# Tuning a minibinder against a bacterial transposase domain-containing protein

The target was a bacterial transposase domain-containing protein, possibly a single domain of it.

Target sequence: MSTKSTRGSPRGADATASIYSITESAKANGHEPFWYWMYVLERLPFIRTNEELDTLLPWVITPEFIKAYFKNRVFGHLR

Starting binder, 86 residues: MSFEDFSEEEKKKFLEEAKKRIIEETGLTEEELERKIAEKRPSPSEGGEMLEDFLEALRKGESPSYRDLVEFMITALAFLVHLLNQ

Structure prediction before any mutation:
Amino acid sequence: MSTKSTRGSPRGADATASIYSITESAKANGHEPFWYWMYVLERLPFIRTNEELDTLLPWVITPEFIKAYFKNRVFGHLR
Amino acid sequence: MSFEDFSEEEKKKFLEEAKKRIIEETGLTEEELERKIAEKRPSPSEGGEMLEDFLEALRKGESPSYRDLVEFMITALAFLVHLLNQ
Repeated sequence: MSTKSTRGSPRGADATASIYSITESAKANGHEPFWYWMYVLERLPFIRTNEELDTLLPWVITPEFIKAYFKNRVFGHLR
Repeated sequence: MSFEDFSEEEKKKFLEEAKKRIIEETGLTEEELERKIAEKRPSPSEGGEMLEDFLEALRKGESPSYRDLVEFMITALAFLVHLLNQ
């Protein structure tokens, strides 16, 4: 059964601005967009609470933390 | 030691590992995933809409549906492929 949801109707133009805002916020906080989005892709499926979600915000997580995260993946033979 | 950008080869390795994890999480075959990625449009609006819907559900304390999580992961992955090719 496939039904149309309200997800797609009111958000078109505003959603476009939000993507650019998130990426630009990451850049403004010193992140490299590729690594920031790679980190989000890896962590988001495990996020269960608003507190955990807030740790993904570009002004909360630091570029140094993300760099260390991926360095540990390389040296630690992937966890 | 100073952290420079990882090489483009290292970025590709991480991206390939992400693809494998998505295949394991979703049950898609590698061929199906690559087809969905190849259908990509450089359309940040679509990825943003799904991300905002996903984040909004989590902020309300709702669990996002499995389907929405899968669509977000594929969209984010296609966006990462786009970024790597820039």

The site was largely helical and hydrophobic. The binder's helix 1 lay against target Trp35, Met38 and Phe70, helix 3 reached target Tyr20 and Leu53, and helix 4 covered target Phe34, Trp37, Leu41 and Leu44. Below, residues belong to the binder unless labelled as the target's.

All structures and binding effects were computed, not measured, and could be mistaken.

## Trial 1

The Ser43Ala/Phe72Leu variant was predicted to bind more avidly than the starting design and became the incumbent, the design to beat. In helix 4, Leu72 kept the ring's contact with target Leu44, while loop residue Ala43 began to graze target Thr16 and Tyr20. The binder shifted, bringing Ala18 onto target Leu41 and moving Leu51 from target Trp37 to target Trp59. The smaller leucine may have allowed this reseating, but neither mutation was tested alone.

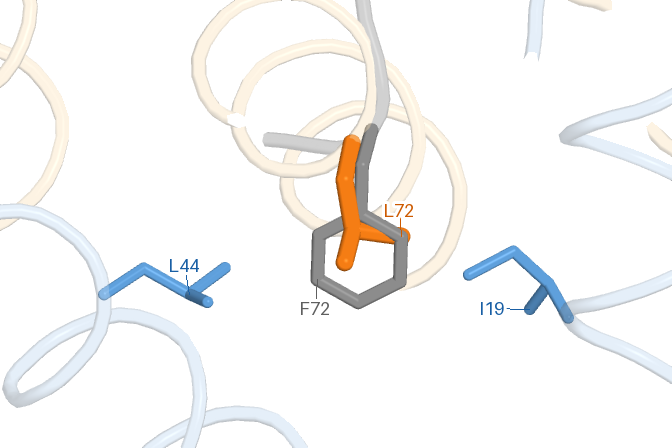
Phe72Leu near target Ile19 and Leu44, with the old binder overlaid on the new pose (old side chain gray, new orange, target residues blue). Throughout, dashed lines are the polar contacts of just the one model drawn; some don't hold up in repeat predictions, and the text doesn't count them.

## Trial 2

Phe14Tyr/Leu51Val/Phe54His was computed to bind about as strongly as the incumbent and was not kept. In helix 1, Tyr14 retained the phenylalanine's partners and added target Arg73. In helix 3, Val51 only brushed the surface and His54 lost target Ile22. Gains and losses may have cancelled.

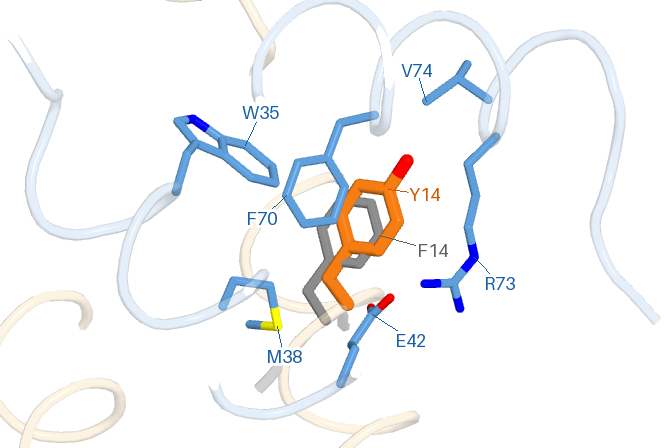
Phe14Tyr among target Trp35, Met38, Phe70 and Arg73.

## Trial 3

The predicted affinity of Leu51Ile/Leu80Asp was far lower than the incumbent's. No reliable complex emerged, leaving only the old contacts as evidence. Leu80, in helix 4, had nestled against target Phe34, Trp37 and Met38. Burying a carboxylate there probably cost more than the conservative change at position 51.

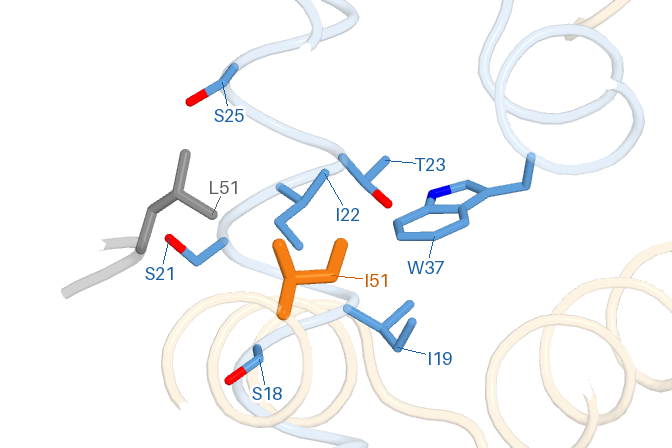
Leu51Ile, overlaid on the earlier pose, near target Ile19, Ile22 and Trp37.

## Trial 4

With Asp68Phe/Ala76Trp, the modelled interaction was greatly weakened. The binder could not be placed with confidence. Within helix 4, Asp68 had lacked a steady partner, whereas Ala76 had rested on target Trp37, where a rigid indole may have been too bulky.

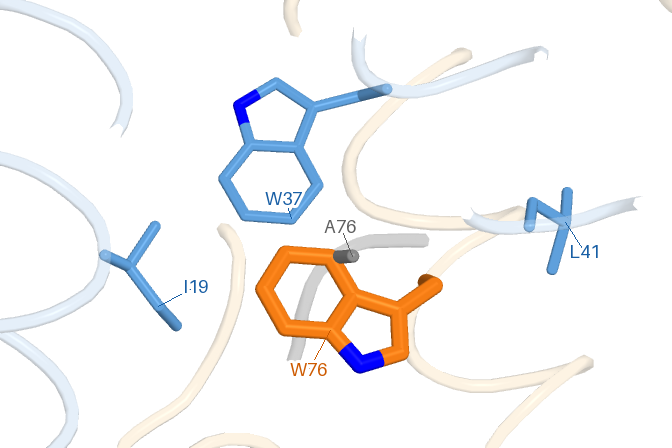
Ala76Trp beside target Ile19, Trp37 and Leu41.

## Trial 5

Next came Ala43Asp/Gly47Val/Asp68Glu/Met73Ala, and predicted affinity worsened sharply. No convincing binding arrangement was found. Met73 had reached from helix 4 to target Leu41, Leu44 and Pro45, so trimming it to a methyl group may have left a gap. The other positions had made little or no contact, although their mutations could also have contributed.

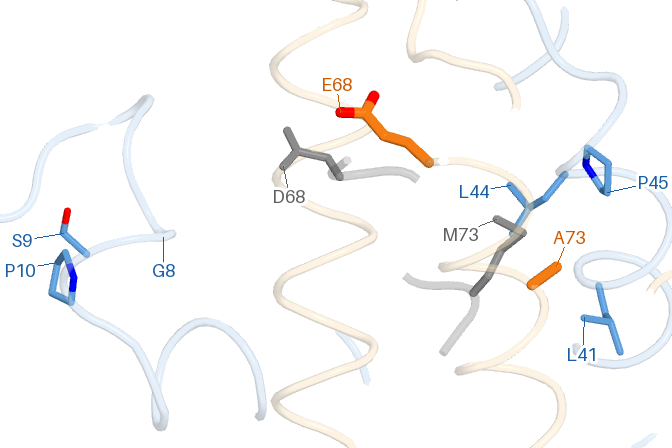
Met73Ala and Asp68Glu with target Pro10, Leu41, Leu44 and Pro45.

## Trial 6

With Glu10Asp/Ala76Leu in place, the binder was expected to bind better, and both mutations were carried forward. Where alanine had met only target Trp37, Leu76 also reached target Ile19 and Leu41, plausibly filling a space too tight for tryptophan. Asp10 newly grazed target Trp35, and the binder shifted, gaining a salt bridge from Lys11 to target Glu32. The two mutations' contributions remained unresolved.

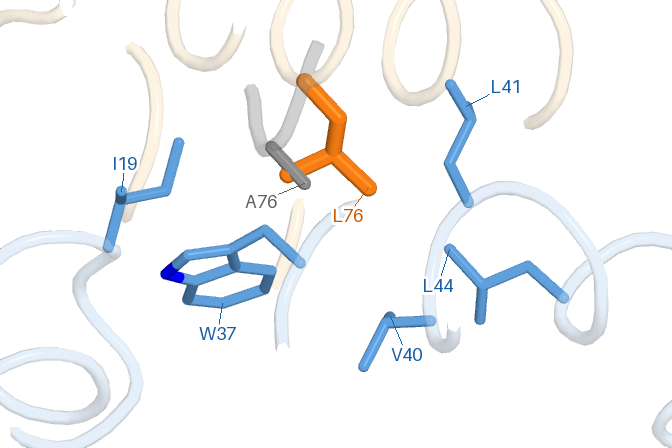
Ala76Leu among target Ile19, Trp37, Val40 and Leu41.

## Trial 7

The Leu15Arg/Leu55Pro/Leu58Glu variant was predicted to bind far less avidly than the incumbent. Its placement was uncertain. Leu15 had covered target Met38, while Leu55 and Leu58 had shared target Leu53. Charges probably suited these greasy contacts poorly, and proline may have distorted helix 3.

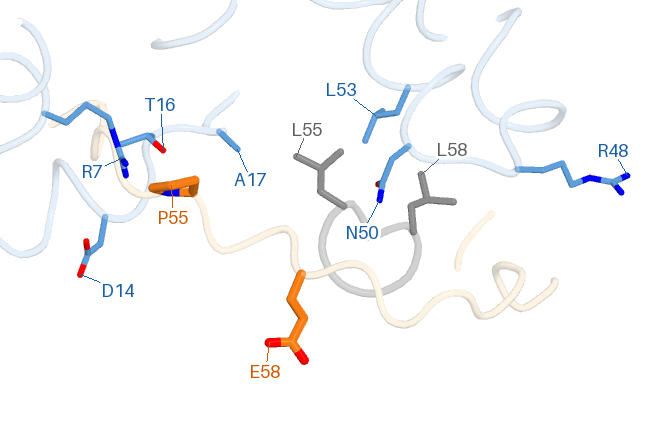
Leu58Glu and Leu55Pro, overlaid on the earlier pose, near target Arg48, Asn50 and Leu53.

## Trial 8

Computed binding for Ala43Ser/Leu58Phe roughly matched that of the incumbent, which stayed. Position 43 skimmed target Tyr20 either way. Phe58 kept target Arg48 but exchanged target Leu53 for target Ile47 and Thr49, apparently an even trade.

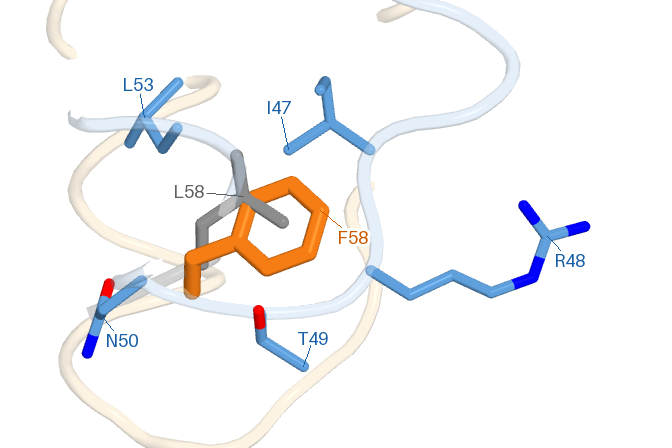
Leu58Phe beside target Ile47, Arg48, Thr49 and Leu53.

## Trial 9

Ser2Pro/Phe3Tyr/Met73Gln had higher predicted affinity and became the incumbent. In the N-terminal loop, Phe3 had held no steady contact in the previous incumbent, but Tyr3 lay against target Glu32, Trp35 and Lys67. Pro2, like the serine, had no stable partner, though it may have stiffened the loop. Gln73 lost target Pro45 yet still reached target Leu41, suggesting that a long polar side chain was acceptable there.

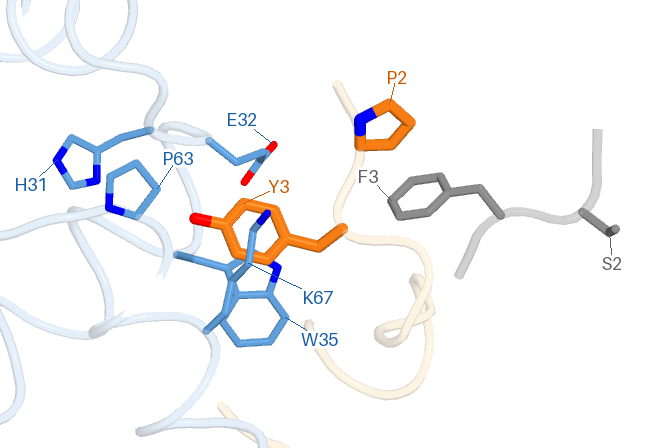
Phe3Tyr and Ser2Pro near target Glu32, Trp35 and Lys67, with the old binder overlaid on the new pose.

## Trial 10

In the Tyr3Gly/Leu72Tyr/Leu83Ser variant, the modelled interaction was weakened. Gly3 gave up the tyrosine's contacts, Ser83 lost the leucine's hold on target Pro33 and Phe34, and Tyr72 only brushed target Leu44 as the binder shifted. Losing nonpolar surface at both ends of the chain was a likely cause.

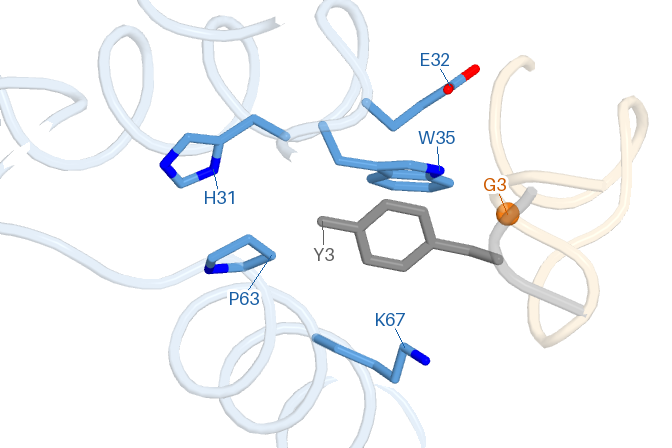
Tyr3Gly near target Glu32, Trp35 and Lys67.

## Trial 11

Ala18Val/Glu52Leu followed, and predicted affinity worsened. In helix 1, Val18 firmed up alanine's light contacts with target Met38 and Leu41 and added target Glu42. Position 52, in helix 3, moved from target Thr16 to target Ala17. Leu58 lost target Arg48, but other interactions formed, so the contacts did not readily explain the decline.

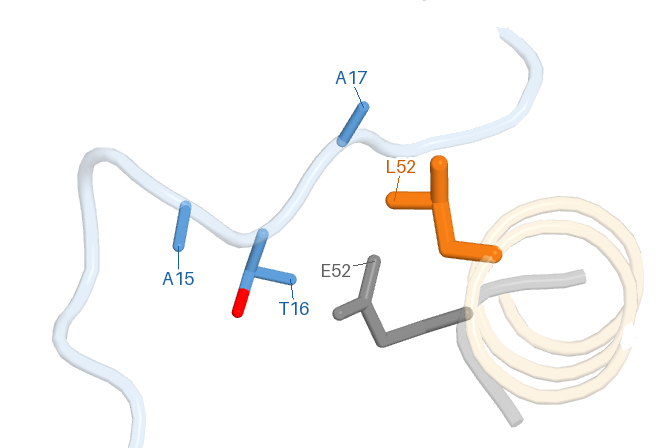
Glu52Leu beside target Ala15, Thr16 and Ala17.

## Trial 12

With Phe6Ile/Phe14Tyr/Leu77Met, the binder was expected to bind worse. Loop residue Ile6 kept target Trp35 but lost target Phe70 and Lys71. Tyr14 added a hydrogen bond to the backbone of target Phe70, and Met77 stayed on target Leu41. Since Phe14Tyr had appeared in a neutral trial, the missing ring at position 6 was the likelier culprit.

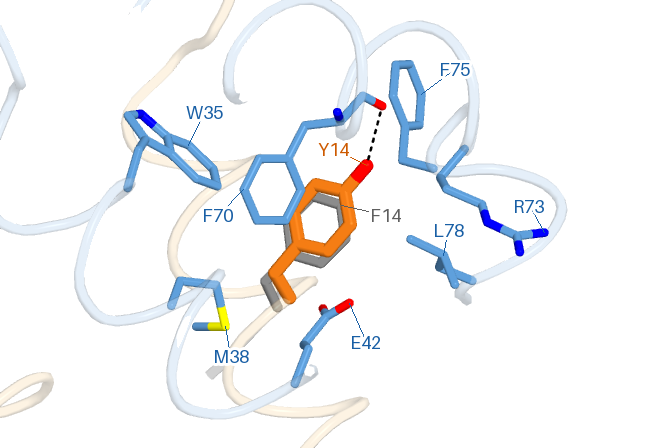
Phe14Tyr among target Trp35, Met38, Phe70 and Phe75.

## Trial 13

The Lys11Leu/Pro44Ala/Glu52Ala/Leu72Asp variant was predicted to bind far less avidly. It gave no trustworthy complex. Leu11 could not preserve the salt bridge to target Glu32, and Asp72 put a charge where leucine had met target Leu44. Either could have hurt, as could disturbing the contacts of Pro44 and Glu52 with target Tyr20 and Thr16, respectively.

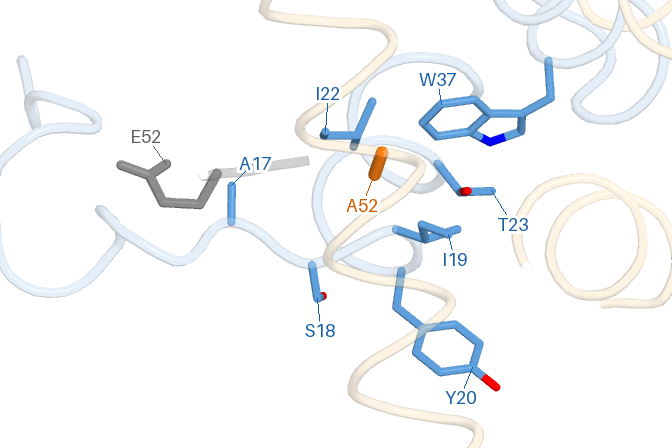
Glu52Ala, overlaid on the earlier pose, near target Ala17, Ser18 and Tyr20.

## Trial 14

Lys13Arg/Phe14Val/Ala18Ser/Phe79Leu was computed to bind more strongly, and all four mutations were kept. Unlike the unengaged lysine, Arg13 hydrogen-bonded to the backbone of target Arg73 and Val74 and leaned on target His77. Ser18 gained a hydrogen bond to target Glu42. Val14 relinquished target Val74 and Leu79 lost target Tyr20, but both kept their other hydrophobic partners. Pro2 and Tyr3 also gained hydrogen bonds, to target Lys67 and Pro63, respectively. The new polar contacts may together have outweighed the loss of two rings.

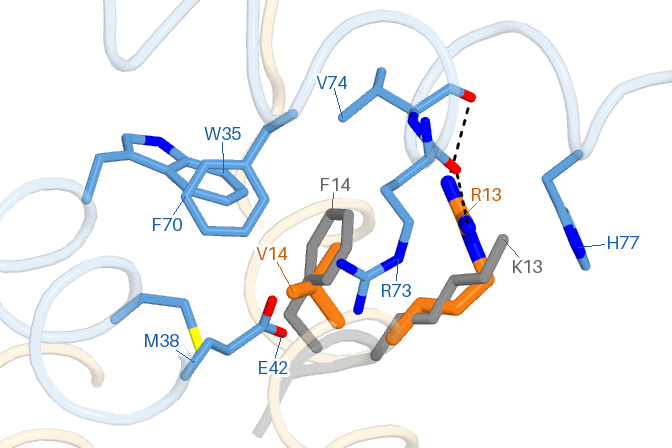
Phe14Val and Lys13Arg with target Trp35, Phe70, Arg73, Val74 and His77.

## Trial 15

The predicted affinity of Asp10Val/Arg13Thr/Val14His/Leu15Ile was far lower than the incumbent's. Thr13 lost all the arginine's contacts, presumably for lack of reach, and the hydrogen bonds from Pro2 and Tyr3 vanished. His14 kept valine's partners but placed a polar ring among them. Position 10 moved from target Val74 to target Trp35, and position 15 from target Met38 to target Phe34. No single mutation could be blamed.

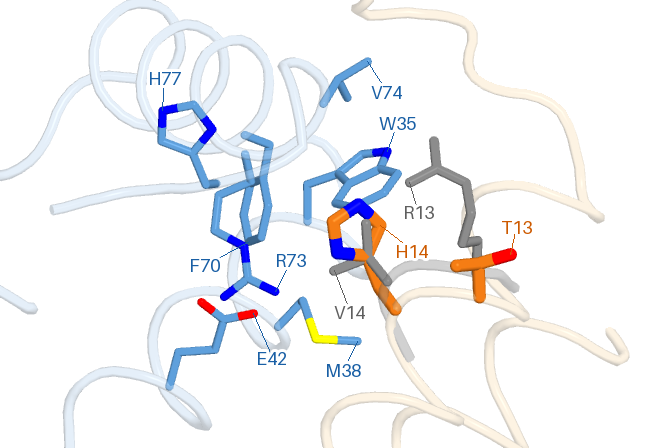
Val14His and Arg13Thr with target Trp35, Met38, Phe70 and Arg73.

## Trial 16

With Leu58Val/Leu77Phe, the modelled interaction was weakened. Val58 met only target Thr49, abandoning target Ile47, Arg48 and Leu53. In helix 4, Phe77 scarcely touched target Leu41, which leucine had packed against. Valine was perhaps too short and phenylalanine poorly shaped.

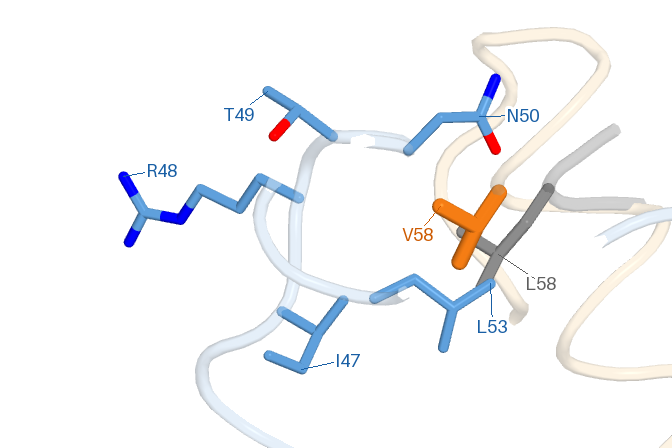
Leu58Val beside target Ile47, Arg48, Thr49 and Leu53.

## The resulting design

The best design came from trial 14 and was predicted to bind far better than the start. It combined the mutations of trials 1, 6, 9 and 14.

Final sequence: MPYEDFSEEDKKRVLEESKKRIIEETGLTEEELERKIAEKRPAPSEGGEMLEDFLEALRKGESPSYRDLVELQITLLALLVHLLNQ

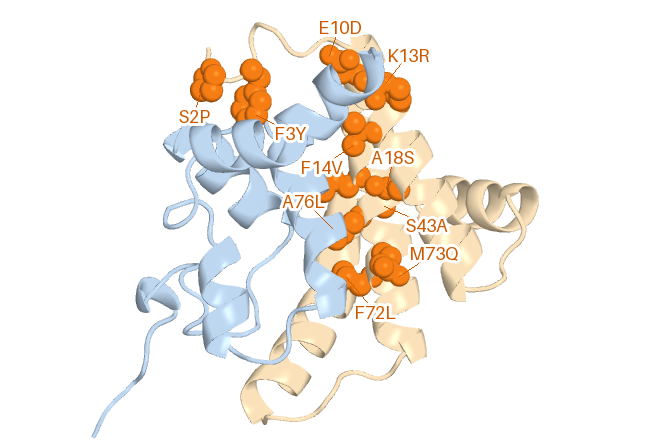
The whole final complex, with the target pale blue, the binder pale orange and side chains that differ from the start as orange spheres.

## What this target wanted

The predictions favored an aliphatic face on helix 4: leucines at 72, 76, 77, 79, 80, 83 and 84, covering target Phe34, Trp37, Leu41 and Leu44. In helix 3, they favored Leu55 against target Leu53 and a sizeable hydrophobe, leucine or phenylalanine, at 58.

Around target Trp35, the preferred arrangement had aromatics at 3 and 6 and a hydrophobe at 14, where valine sufficed. Polar partners bordered this patch: Lys11 for target Glu32, Arg13 for the backbone of target Arg73 and Val74, and Ser18 for target Glu42.

The predictions argued against charges at 15, 58, 72 and 80, proline at 55, tryptophan at 76, and shorter side chains at 3, 6, 13, 58, 73 and 83. Because mutations always came in groups, each of these preferences remained an inference.